# A minibinder at the strand edge of a folate-pathway kinase

The starting design is an 80-residue minibinder that lays its third strand alongside a strand of the target, 2-amino-4-hydroxy-6-hydroxymethyldihydropteridine diphosphokinase. Nothing here was measured: both the structures and the effects on binding are a model's predictions.

Target sequence: MALISASIGSNIDREHHVRTCLDALASTFGSLAVSRVFESEPVGFEDGRNFFNLVVAFESDWMVGELQAWCKRLEFANGRRKESPKFSPRTLDIDLLTVGDLIGEHDGVELPRGEILQHAFVLQPLAELLPEARHPRDGRTYGELWENFNAPDQRLWPVGFSWQPHAVR

Starting design: MKTLAEIAKENPVLSVTIVDDGDDTYVVFTRKKTGNIFVVSEKNIENALSFFSRFFKTFISDEELIKKLFEALKKLLKKR

The two are predicted to dock like this:
């Protein structure tokens, strides 16, 4: 079993797609840790829609390629356009951040994901969940990385959000 | 020994909801100050106990509370 972390983003029907993603994660992997949901301004675009962003952590013995394929299938199931990447709303983005302590390319996935060290919308929620875990390549804890993160132009704020696994009574 | 529900009622840090769909039990912990959510599933009970311990130590400093929550959770999940 390895500890898996993943980032979740959505900028259209955000509550619906985040809940759908969390339901799928809990159903597939069981125990799940979920950061606060944050709203963030889109990177590189003045007119883009704001995102909901969050990080999840869970345990799995799946191979990196299996995890990646699962993430891609979930994104596709939550997308409206199958053949048009240029007209692709960000209904759901789910990206692997870490798979245990793996470093480098595994099954076409670069780990740990570079955005961990680049974007507040990844690092803040990750540090919230796993403050004492260490970045596999950098060696510092995510708590230390967040304390020293200096990107005042990356605006991020927590929003109200509630969720629990789907239940049948 | 106190049940998980009794321990949660006395605990200022967490709220607890039990979700039972007839086939699976989920124990949903919400950190009161932040709203963080931790789902513990019976599907992999050993992983659930390890998972619970990992995250609760990050914001609960009362080791006796952690032990009580762990033992109550263990009993709840093993009954299934």

Binder I37 and V39 make backbone hydrogen bonds with target V34 and L32, and both lean against target W163. Binder V19, D21, Y26 and V28 meet the target's C-terminal tail around P165. From the binder's second helix, F51 and F55 cover a patch around target A33, while R54 forms a salt bridge with target E59.

Each mutant is made from the working design, meaning the best so far, and is compared with it. A substitution is carried forward only if it brings a predicted gain.

## 1. I37Y

I37Y, in the binder's third strand, is predicted to impair binding. Tyrosine keeps the backbone bond to target V34 and the contact with W163, and also presses against V34. Next door, binder N36 trades target E128 for S35 and R36. The ring may be too bulky to fit without disturbing its neighbours.

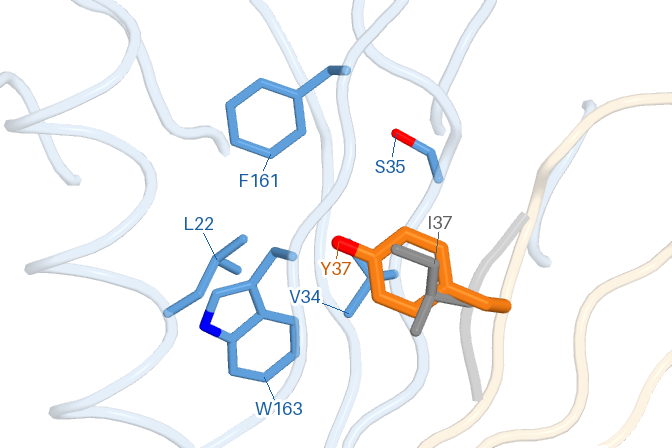
I37Y beside target V34 and W163, with the old side chain gray, the new one orange and target residues blue. Here and below, any dashes link polar atoms that lie close in one sampled model; the text counts only contacts that most of the models share.

## 2. F38Q

Computed binding drops sharply with F38Q, one step along the strand. Phenylalanine rests on target A33, whereas glutamine only grazes L32 and A33, and binder N36 loses its hydrogen bond to target E128. A polar amide is probably poor cover for this nonpolar spot.

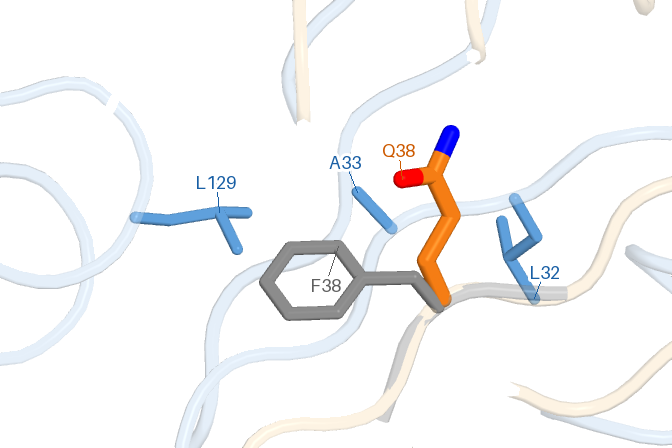
F38Q with target L32, A33 and L129.

## 3. A48N

The second-helix mutant A48N is predicted to bind worse. Alanine just brushes target S31, and asparagine hydrogen-bonds to it. However, binder S41 loses its own bond to that serine, and binder K43 its bond to the target S27 backbone. The new interaction seems to come at the expense of existing ones.

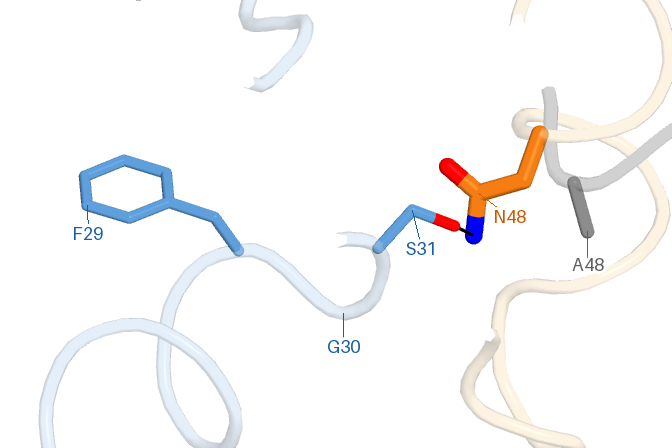
A48N near target F29, G30 and S31.

## 4. N44V

N44V, in a binder loop, leaves computed binding about level. Asparagine has no lasting partner on the target, while valine reaches target G30. That small nonpolar contact apparently adds little, and the starting sequence remains the working design.

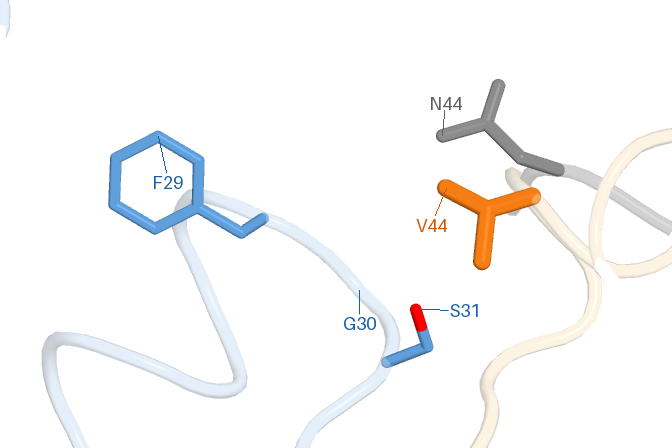
N44V alongside target F29, G30 and S31.

## 5. T58N

T58N, in the second helix, is predicted to improve binding. Threonine does not engage the target consistently, but asparagine settles against P131 in a target loop. Nearby, binder F55 exchanges target A33 for L3, and binder R54 lets go of L3. The proline contact may explain the gain, though these shifts could also contribute. This mutant becomes the working design.

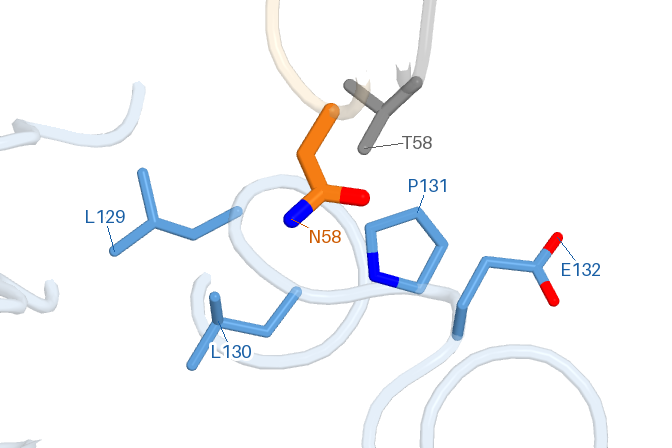
T58N and the target stretch from L129 to E132.

## 6. I37G

With I37G in the third strand, the design is more likely to bind, by the model. Glycine gives up isoleucine's side-chain contacts with target V34 and W163 but keeps the backbone bond to V34, and binder V40 now meets target S31. Glycine is usually a poor strand former, so the inference is that shedding bulk lets the two strands sit together more comfortably. The working design is now T58N+I37G.

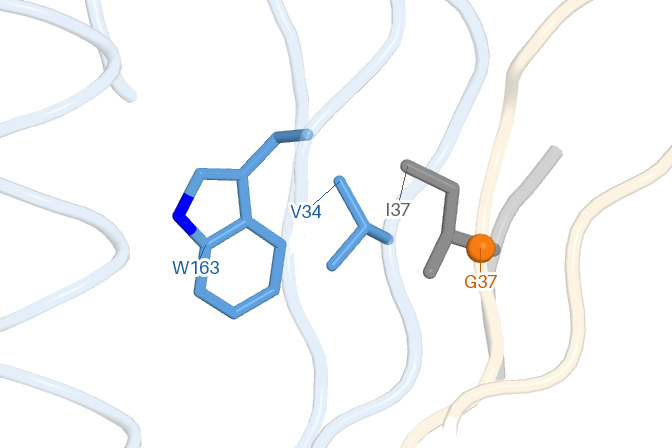
I37G with target V34 and W163.

## 7. F29I

F29I, in the second strand, gives a predicted loss. Neither side chain engages the target, yet binder V19 and V28 both lose target Q164, and binder Y26 loses its hydrogen bond to the target A26 backbone. The effect looks indirect: phenylalanine may support the sheet that presents these residues.

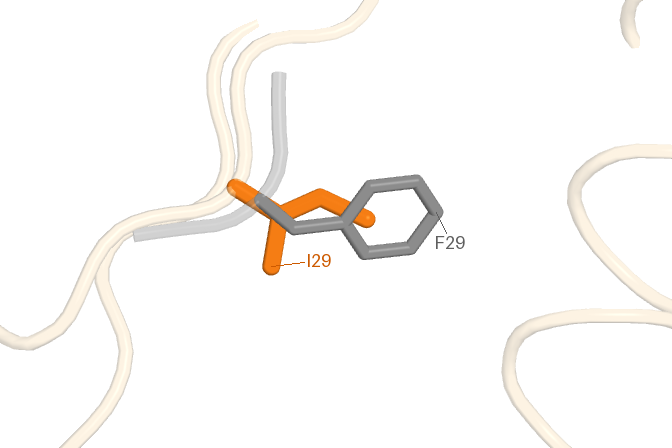
F29I, with no target residue near enough to draw.

## 8. N44S

Computed binding goes down with the loop substitution N44S. Serine, like asparagine, makes no regular contact with the target. Elsewhere, binder V40 slips off target S31, while binder N36 and V39 gain interactions. These contacts do not explain why serine costs something where valine did not.

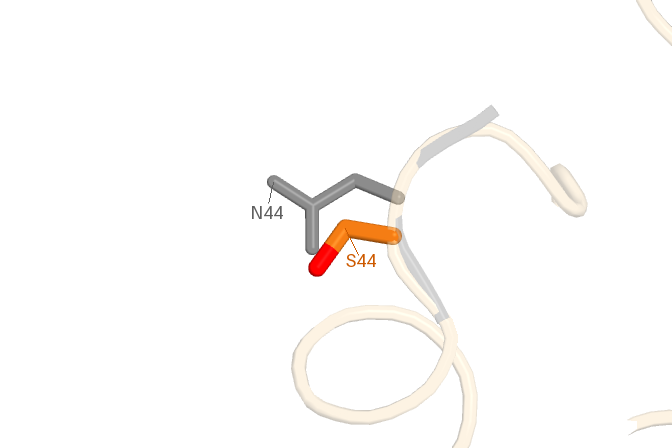
N44S in its binder loop, with no target residue in drawing range.

## 9. K33E

K33E reverses a charge in another binder loop, and predicted binding is essentially unchanged. Neither residue has a stable target partner, which may be why the swap is tolerated. Binder N58 picks up a hydrogen bond to the target L129 backbone without evident benefit. Lysine stays.

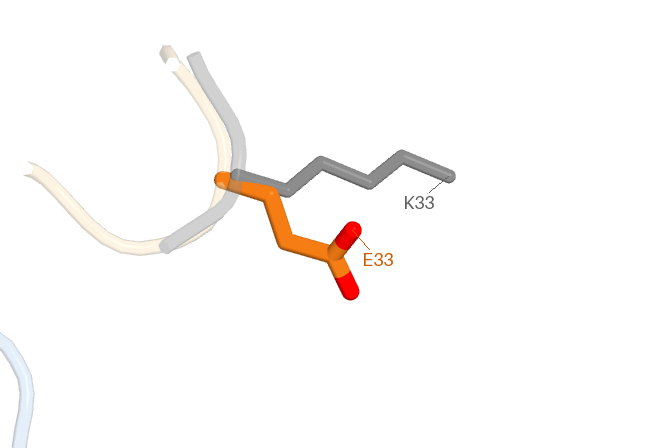
K33E, too far from the target for any of its residues to appear.

## 10. D21Y

The mutant D21Y, in the loop after the first strand, is less likely to bind, by the model. In the working design, aspartate only skims target H166 and V168. Tyrosine spreads across target D23, S27 and P165 through V168, while binder V19 loses target A167. Despite its broad reach, the ring may be unsettling the tail.

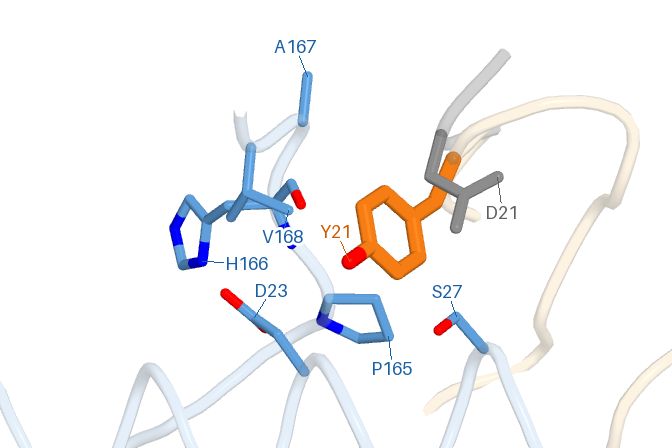
D21Y among target D23, S27 and P165 to V168.

## 11. V19F

V19F, in the first strand, brings a large predicted loss. Valine nestles against target Q164, P165 and A167; phenylalanine meets P165 and H166 instead. The backbone pairing of binder D20 with target V168 disappears, as does the bond from binder Y26 to target A26. The ring probably displaces the tail, and a new hydrogen bond from binder T17 to target Q164 does not compensate.

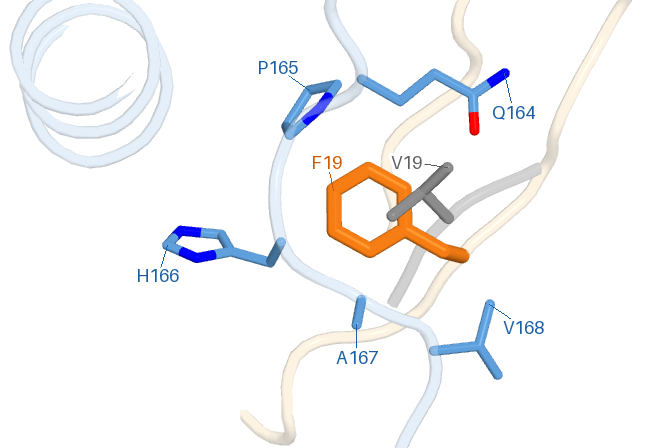
V19F against target residues Q164 to V168.

## 12. K57R

Computed binding holds steady with K57R in the second helix. Both side chains are positively charged, neither keeps hold of the target, and the other contacts are unchanged. The working design retains lysine.

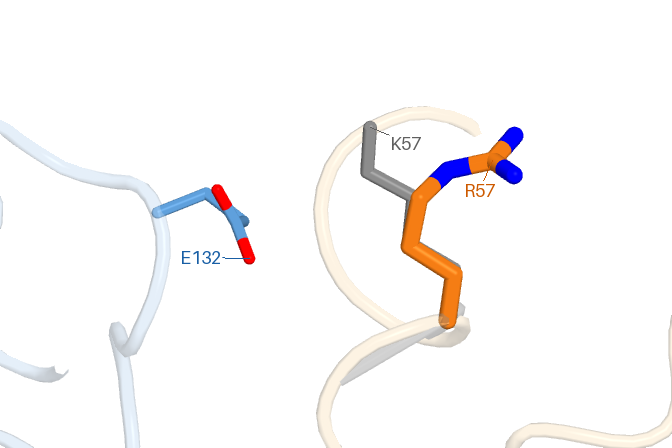
K57R near target E132.

## 13. N58Q

N58Q lengthens the neighbouring side chain by one methylene and is predicted to impair binding. Glutamine keeps target P131, adds L130 and E132, and hydrogen-bonds to the E132 backbone. Across the interface, binder Y26 loses its bond to target A26 and binder V28 leaves target P165. The longer reach may shift how the whole binder sits.

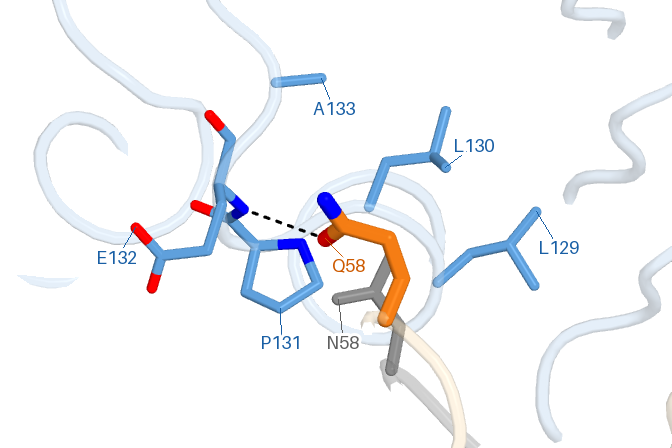
N58Q beside target residues L129 to A133.

## 14. F55R

The second-helix mutant F55R is predicted to bind far worse. Phenylalanine lies against target L3, but with arginine the model cannot place the binder reliably, so there are no new contacts to interpret. Forcing a charge into a hydrophobic contact is a plausible cause.

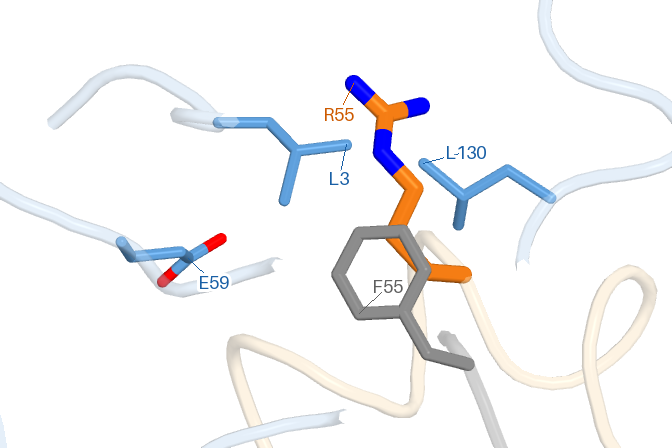
F55R with target L3, E59 and L130.

## 15. G37F

With G37F in the third strand, computed binding falls steeply. Phenylalanine keeps the backbone bond and restores side-chain contact with target V34 and W163. Meanwhile binder V19 loses target P165 and A167, and binder D20 unpairs from target V168. Together with the tyrosine and glycine results, this suggests that bulk here costs more elsewhere than it earns locally.

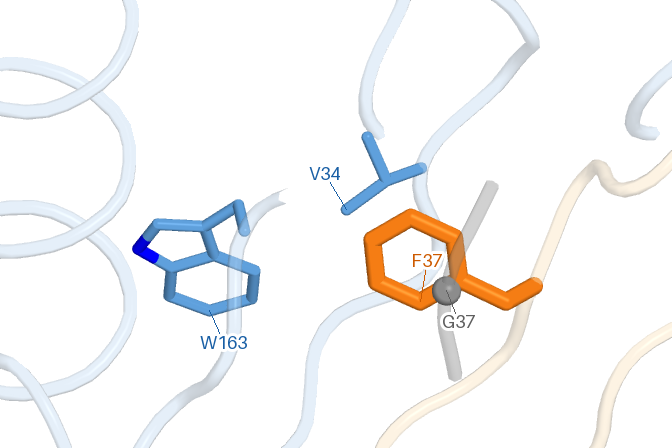
G37F next to target V34 and W163.

## 16. V40F

V40F, further along that strand, is predicted to impair binding severely. Both residues touch target S31. Binder F51 exchanges target L32 for L3, and binder S41 gains a backbone bond with target G30. The ring might crowd the binder's own helix, but the contacts do not account for so large an effect.

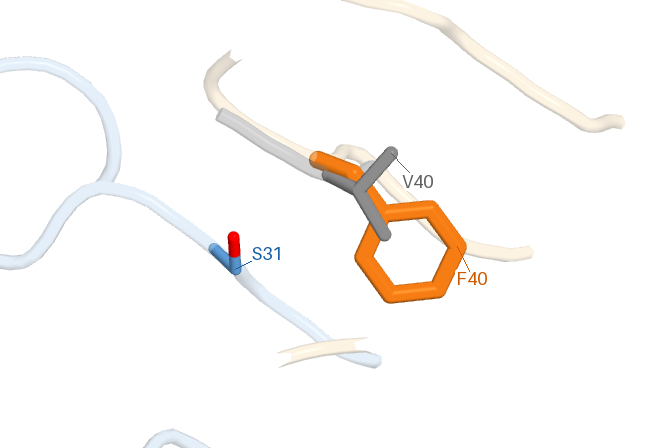
V40F beside target S31.

## 17. G35P

G35P, at the start of the third strand, makes the design much less likely to bind, by the model. Glycine lightly touches target F161, S162 and W163, whereas proline meets R36. Although some contacts form further along, binder V40 and S41 lose their interactions with target S31, and binder Y26 its bond to target A26. Proline restricts the backbone and lacks an amide hydrogen, so it may distort the pairing strand.

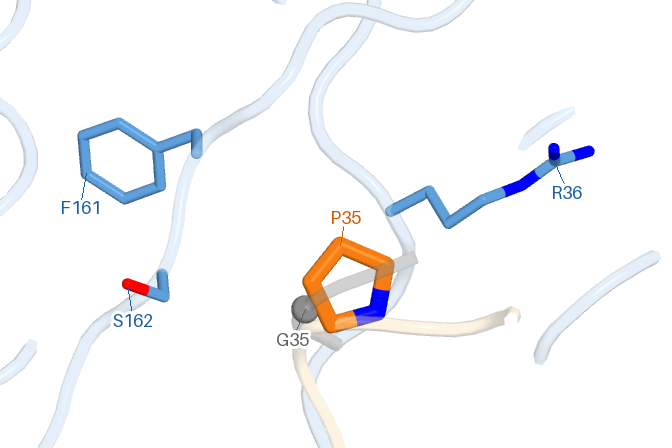
G35P with target R36, F161 and S162.

## 18. V19H

V19H, in the first strand, is a predicted loss. Histidine hydrogen-bonds to target Q164 and keeps P165, but gives up valine's contact with A167. As with phenylalanine, the bonds from binder D20 to target V168 and from binder Y26 to target A26 are lost. A ring, polar or not, seems too large for this position.

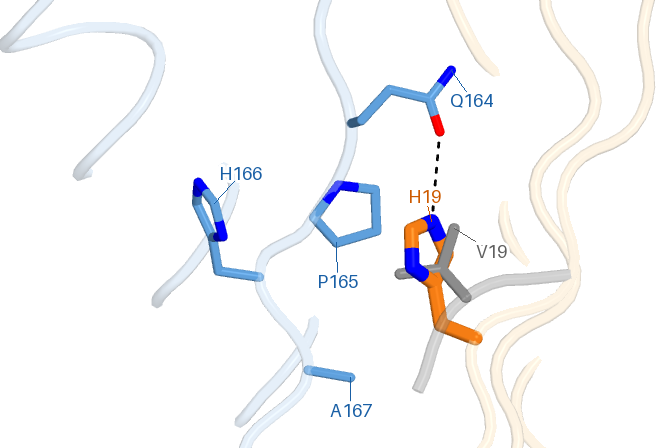
V19H against target residues Q164 to A167.

## The final design

The best design is T58N+I37G, which is predicted to bind far better than the start and has a confidently modelled interface.

Final sequence: MKTLAEIAKENPVLSVTIVDDGDDTYVVFTRKKTGNGFVVSEKNIENALSFFSRFFKNFISDEELIKKLFEALKKLLKKR

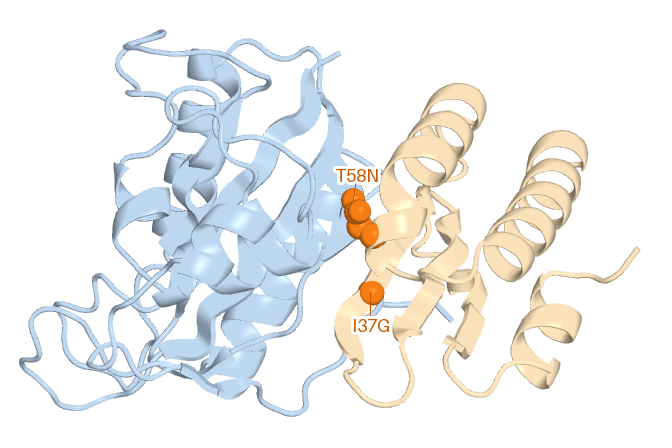
The whole final complex, with the target pale blue, the binder pale orange and the substitutions T58N and I37G marked by orange spheres.

## What this target wants

The predictions favor a binder strand that pairs with target L32 and V34 through the backbone of binder positions 39 and 37. Glycine does best of the residues tried at 37, and aromatics do poorly. Along the same strand, the model prefers glycine to proline at 35, phenylalanine to glutamine at 38 over target A33, and valine to phenylalanine at 40.

At the target's tail, the predictions favor a compact valine at binder position 19. It shares target P165 with binder Y26 and V28, and appears to leave room for binder D20 to pair with target V168. On the binder's second helix, they favor hydrophobic F55 against target L3 and asparagine at 58 against target P131, ahead of threonine or glutamine. Binder F51 and the salt bridge from R54 to target E59 persist, though neither was tested by substitution.

The things to avoid, by the model, are rings at binder positions 19, 21, 37 and 40, arginine at 55, and asparagine at 48. Away from the interface, the swaps at 33 and 57 are tolerated, but F29I and N44S show that such positions can still matter. Extra local contact is an unreliable guide, since several mutants gain it while losing interactions elsewhere and are predicted to bind worse.